Our starting design is an antibody Fv, and its target is a TfoX N-terminal domain-containing protein from Alphaproteobacteria. Every structure and effect on binding here is a model's presumably reasonable guess, and none has been measured.

The target: MSDLMETVLIERTRELIPDDNVEQKKMFGSTCFMVNGNMLICASKRGLMARVGKDQEAEALSKPHATPCRPAGRPMPGFIRVEPEGIESDKDLKSWVDLARNYVCALPPKQAKPRKSKSGKARP

The starting design: VH: EVQLVESGGGLVQPGGSLRLSCAASGFTIRRADMNWVRQAPGKGLEWVANIRADDGKTYYVDSVRGRFTISRDNAKNSLYLQMNSLRAEDTAVYYCARDIILEDPWPIAIMLYWGQGTLVTVSS VL: DIQMTQSPSTLSASVGDRVTITCRASQSISNHLAWYQQKPRKAPKLLIYKASSLYSGVPSRFSGSGSGTEFTLTISSLQPDDFATYYCQQSYSNSYTFGGGTKVEIK

Numbering runs sequentially along each chain. The Fv sits mainly on the helical stretch at the target's N-terminus. Heavy-chain Ile100 and Ile110 and light-chain Tyr49 and Tyr55 gather around target Leu4. Salt bridges lie on either side, from light-chain Lys50 to target Asp3 and from heavy-chain Arg31 to target Glu15. We compare each step with the baseline, the best design so far.

## Step 1: Heavy-chain 103

We change heavy-chain Glu103 to Pro in CDR-H3, where the glutamate grazes target Gly120 and Lys121. The predicted consequence is strengthened binding, so proline joins the baseline.

Pro103 only brushes target Thr7, but heavy-chain Leu102 now reaches target Leu4, and heavy-chain Asp104 escapes the like charge of target Asp3. Heavy-chain Arg31 loses a backbone hydrogen bond to target Lys121. Proline may help by stiffening the loop in a useful shape.

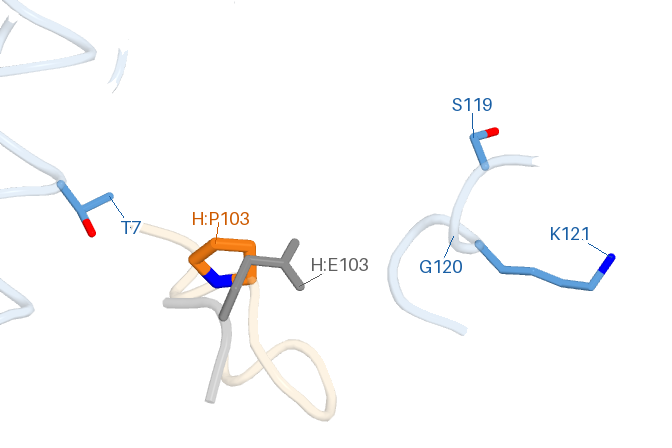
Heavy-chain Glu103 to Pro, with the old side chain gray, the new one orange, and target Thr7, Ser119, Gly120 and Lys121 blue. Here and below, any dashes link polar atoms that lie close in one sampled model; the discussion ignores those that don't recur across predictions.

## Step 2: Heavy-chain 110 and light-chain 55

Next come heavy-chain Ile110 to Val in CDR-H3 and light-chain Tyr55 to Met in CDR-L2. Both original residues rest against target Leu4. Binding-wise, the variant is predicted to be severely impaired, and the baseline stays.

The model cannot place this variant reliably. The enclosure around Leu4 may have loosened, but we cannot blame either change alone.

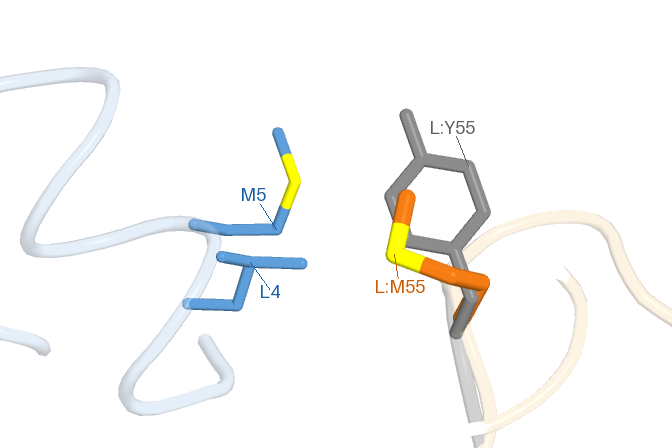
Light-chain Tyr55 to Met, beside target Leu4 and Met5.

## Step 3: Light-chain 96

In CDR-L3, we change light-chain Tyr96 to Trp. The tyrosine hydrogen-bonds to target Arg123. Per the model, this probably impairs recognition of the target greatly, so tyrosine remains.

No dependable structure emerges. Tryptophan is bulkier and lacks the hydroxyl, and either difference could matter.

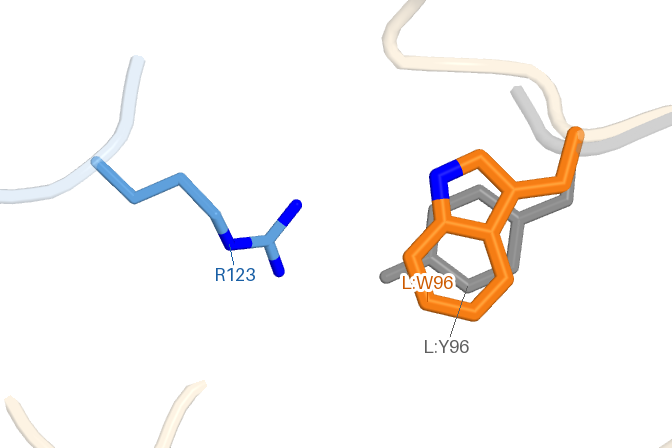
Light-chain Tyr96 to Trp, overlaid on the baseline pose near target Arg123.

## Step 4: Heavy-chain 101 and 106

Back in CDR-H3, we change heavy-chain Ile101 to Thr and Trp106 to Pro. The old residues lie against target Arg123 and Pro124, respectively. The computed consequence is stronger binding, and both changes carry forward.

Thr101 lightly touches target Thr7 and Glu11, while Pro106 finds no lasting partner. Target Arg123 loses its salt bridge with heavy-chain Asp33 and its like-charge contact with heavy-chain Arg52, and heavy-chain Asp104 again approaches target Asp3. These mixed effects do not clearly explain the gain, and neither change can claim it alone.

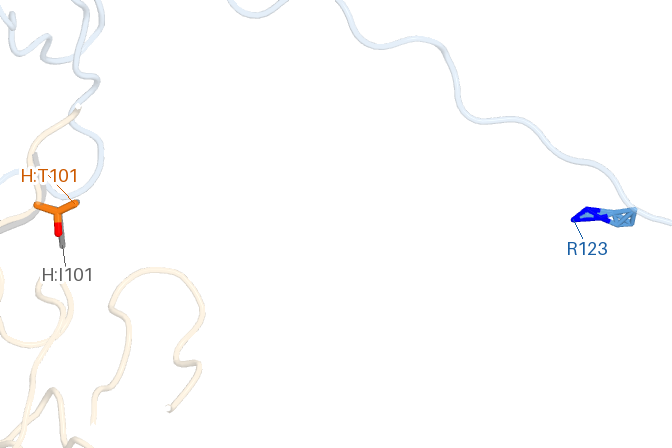
Heavy-chain Ile101 to Thr, with target Arg123.

## Step 5: Heavy-chain 31 and light-chain 49

Now we pair heavy-chain Arg31 to Lys in CDR-H1 with light-chain Tyr49 to Lys in the framework. The arginine bridges to target Glu15 and lies against target Arg14 despite their shared charge. The tyrosine contacts target Asp3 and Leu4, hydrogen-bonding to the former. For binding, the modelled variant is badly impaired, and we keep neither change.

Its placement is uncertain. A lysine near an aspartate sounds attractive, but it may be a poor substitute for a ring that also covers a leucine.

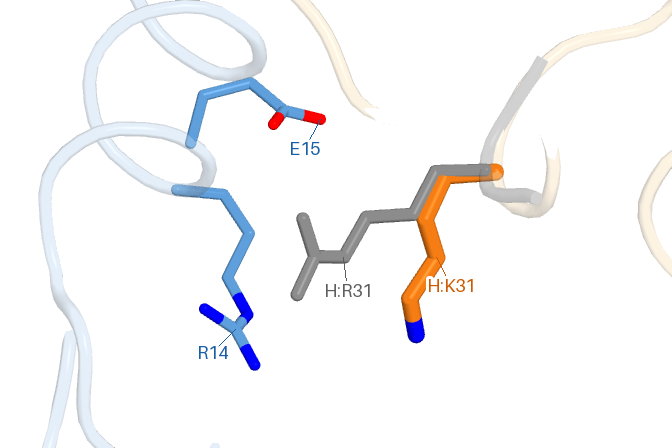
Heavy-chain Arg31 to Lys, overlaid on the baseline pose near target Arg14 and Glu15.

## Step 6: Heavy-chain 100

We change heavy-chain Ile100 to Tyr in CDR-H3, where isoleucine nestles against target Leu4, Thr7 and Val8. According to the model, this probably impairs recognition, so the baseline holds.

Tyrosine retains Thr7 and Val8 and reaches target Glu11, but gives up Leu4. The ring is plausibly too large for this spot.

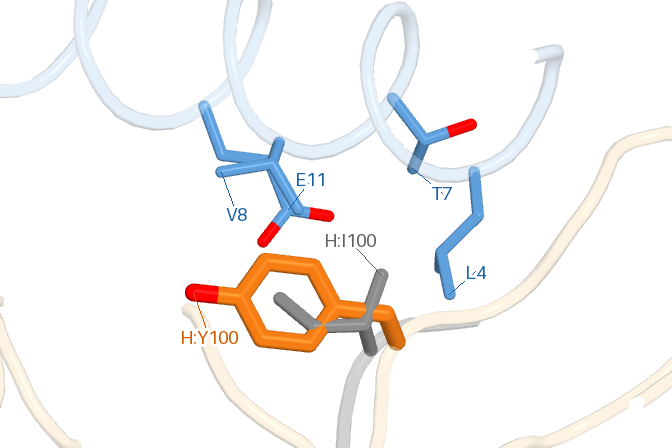
Heavy-chain Ile100 to Tyr, among target Leu4, Thr7, Val8 and Glu11.

## Step 7: Heavy-chain 113

At the end of CDR-H3, we change heavy-chain Tyr113 to Leu. The tyrosine just skims target Val8. The expected consequence is much weaker binding, and we discard the change.

The model settles on no clear arrangement. So slight a contact hardly explains the loss; perhaps the ring supports the loop's base.

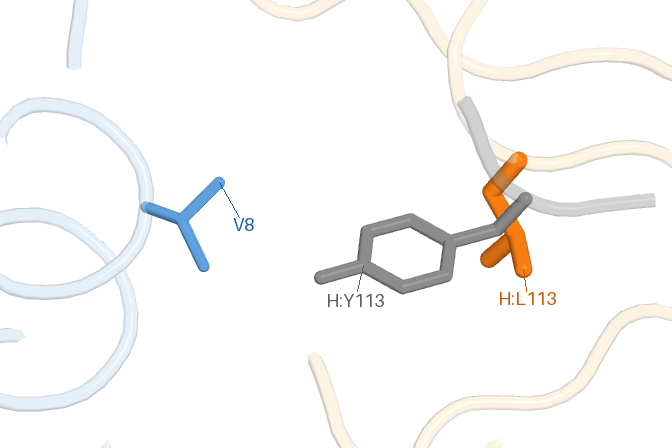
Heavy-chain Tyr113 to Leu, near target Val8.

## Step 8: Heavy-chain 110

Here we change heavy-chain Ile110 to Leu, reshaping a side chain that presses on target Leu4. In binding terms, the variant is predicted to be impaired, so isoleucine stays.

Leucine still meets Leu4, but heavy-chain Leu102 and light-chain Tyr49 no longer sit snugly against target Asp3. Moving one branch seems enough to disturb the neighbors.

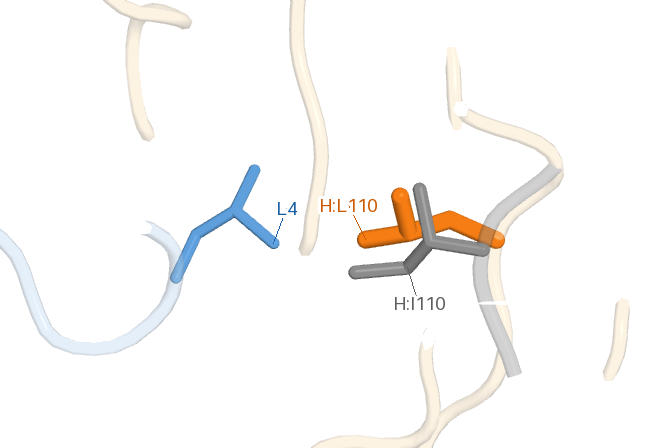
Heavy-chain Ile110 to Leu, beside target Leu4.

## Step 9: Heavy-chain 31 and light-chain 49

This time heavy-chain Arg31 to Lys comes with light-chain Tyr49 to Asn. Recall that the arginine engages target Arg14 and Glu15, and the tyrosine target Asp3 and Leu4. Per the model, the pair probably impairs recognition, and we leave it behind.

The pose shifts. Lys31 only grazes its partners, without the salt bridge. Asn49 keeps Leu4 but loses Asp3, while light-chain Tyr55 gains target Met5. Either lost polar link could account for the decline.

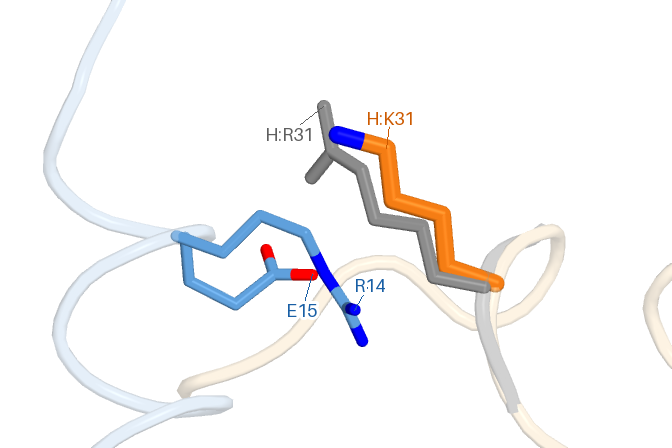
Heavy-chain Arg31 to Lys, with target Arg14 and Glu15.

## Step 10: Heavy-chain 112

We change heavy-chain Leu112 to Ile in CDR-H3, where leucine makes glancing contact with target Leu4 and Val8. The modelled consequence is weakened binding, so leucine remains.

Isoleucine leans more firmly on Leu4, yet light-chain Tyr49 loses its close fit against target Asp3. Tightening one contact may come at another's expense.

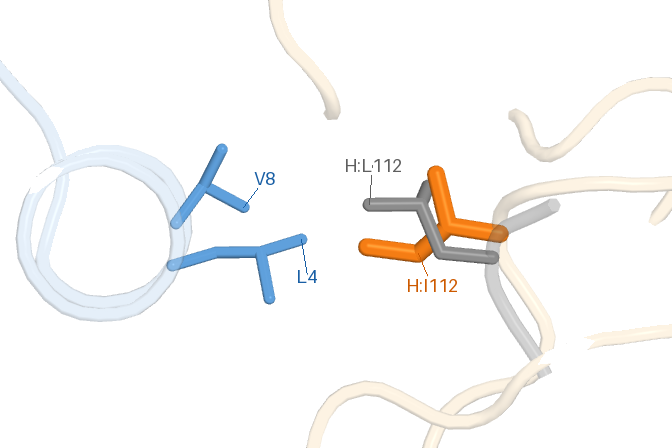
Heavy-chain Leu112 to Ile, near target Leu4 and Val8.

## Step 11: Heavy-chain 31

Now we change only heavy-chain Arg31 to Asn, replacing the partner of target Arg14 and Glu15. Binding-wise, the variant is computed to be impaired, and arginine stays.

Asparagine hydrogen-bonds to Glu15, but the salt bridge and the Arg14 contact disappear. A short, neutral amide apparently cannot match arginine's reach and charge.

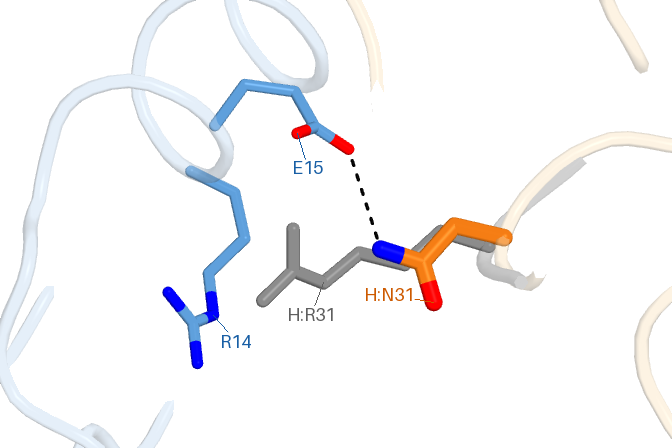
Heavy-chain Arg31 to Asn, beside target Arg14 and Glu15.

## Step 12: Heavy-chain 113

We change heavy-chain Tyr113 to Arg, again replacing the ring that skims target Val8. The model suggests this sharply impairs recognition, so the baseline stands.

We have no trustworthy contacts to inspect. With both leucine and arginine faring poorly, the likeliest reading is that tyrosine's shape matters here.

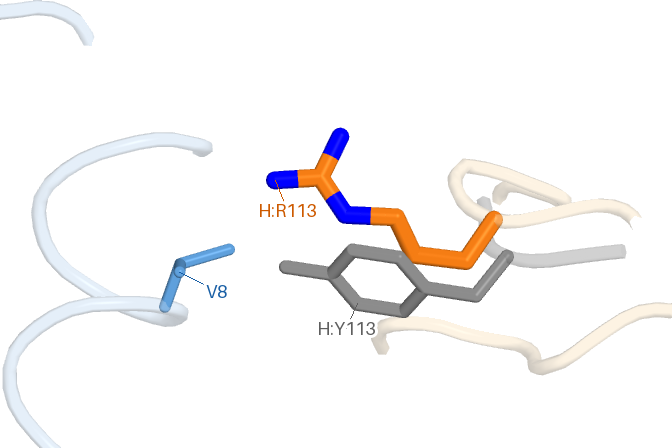
Heavy-chain Tyr113 to Arg, with target Val8.

## Step 13: Heavy-chain 101 and light-chain 49

We combine heavy-chain Thr101 to Val with light-chain Tyr49 to Arg. The threonine brushes target Thr7 and Glu11, and the tyrosine holds target Asp3 and Leu4. The predicted consequence is greatly weakened binding, and neither change is kept.

The model finds no convincing fit. Positive charge may again be a poor replacement for the ring, especially beside light-chain Lys50, although valine could contribute.

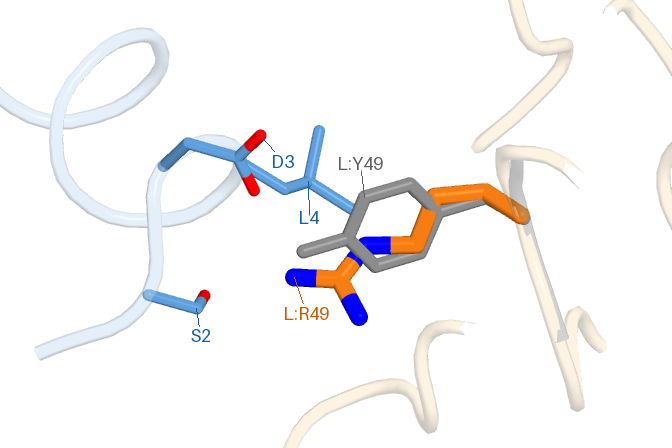
Light-chain Tyr49 to Arg, overlaid on the baseline pose near target Ser2, Asp3 and Leu4.

## Step 14: Heavy-chain 27 and light-chain 49

Next are heavy-chain Phe27 to Val in CDR-H1 and light-chain Tyr49 to Leu. The phenylalanine rests on target Glu15, the tyrosine on target Asp3 and Leu4. As for binding, the modelled variant is heavily impaired, so both rings stay.

Its position on the target is unresolved. Losing aromatic surface at both ends of the site, plus a hydroxyl, could be responsible, but we cannot separate the changes.

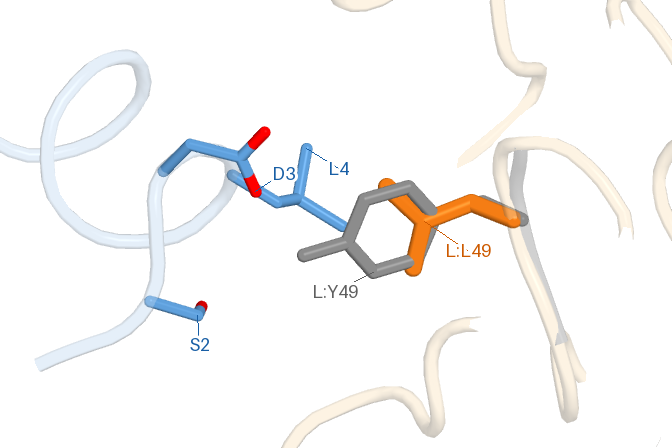
Light-chain Tyr49 to Leu, overlaid on the baseline pose near target Ser2, Asp3 and Leu4.

## Step 15: Heavy-chain 54 and 100

We change heavy-chain Asp54 to Ser in CDR-H2 and heavy-chain Ile100 to Val. The aspartate has no persistent target partner, while the isoleucine meets target Leu4, Thr7 and Val8. Per the model, the pair probably enhances recognition greatly, and both enter the baseline.

Valine keeps the same partners, and serine remains unengaged. Elsewhere, heavy-chain Glu1 loses a like-charge encounter with target Asp90. An easier fit or less negative charge might help, but the contacts do not explain so large a gain or tell us which change supplies it.

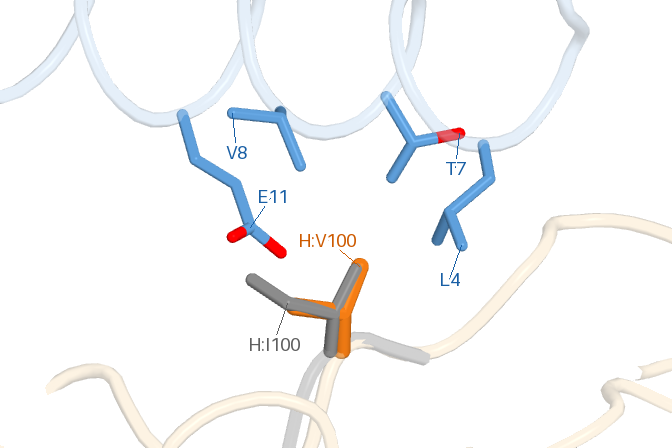
Heavy-chain Ile100 to Val, among target Leu4, Thr7, Val8 and Glu11.

## What the predictions favor

That gives us our best design, predicted to bind far better than the start. It carries Asp54 to Ser, Ile100 to Val, Ile101 to Thr, Glu103 to Pro and Trp106 to Pro, all heavy-chain changes, and its interface is modelled with confidence.

The final design: VH: EVQLVESGGGLVQPGGSLRLSCAASGFTIRRADMNWVRQAPGKGLEWVANIRASDGKTYYVDSVRGRFTISRDNAKNSLYLQMNSLRAEDTAVYYCARDVTLPDPPPIAIMLYWGQGTLVTVSS VL: DIQMTQSPSTLSASVGDRVTITCRASQSISNHLAWYQQKPRKAPKLLIYKASSLYSGVPSRFSGSGSGTEFTLTISSLQPDDFATYYCQQSYSNSYTFGGGTKVEIK

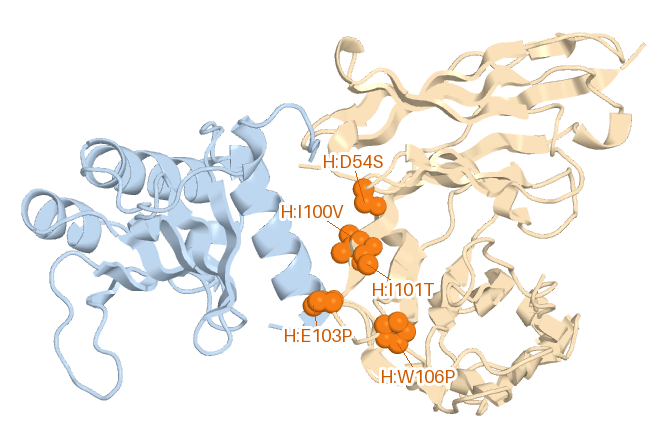
The whole final complex, with the target pale blue, the binder pale orange, and side chains that differ from the start as orange spheres.

So what does this target want? The predictions favor a closely fitted hydrophobic surface around target Leu4, Thr7 and Val8. That means a compact, branched residue at heavy-chain 100, alongside heavy-chain Leu102 and Ile110 and light-chain Tyr49 and Tyr55.

Around that core, they favor partners for the target's acids: light-chain Tyr49 and Lys50 for Asp3, heavy-chain Arg98 for Glu11, and heavy-chain Thr28 and Arg31 for Glu15, with heavy-chain Phe27 resting alongside. Proline suits heavy-chain 103, while contacts with the target's C-terminal tail appear at least partly dispensable.

They argue against a bulky ring at heavy-chain 100, swapping leucine and isoleucine at heavy-chain 110 or 112, and shortening heavy-chain Arg31. Every variant lacking light-chain Tyr49 also loses ground, though each carries a second change. And they favor keeping heavy-chain Tyr113, which reminds us that a residue with little direct contact can still be hard to replace.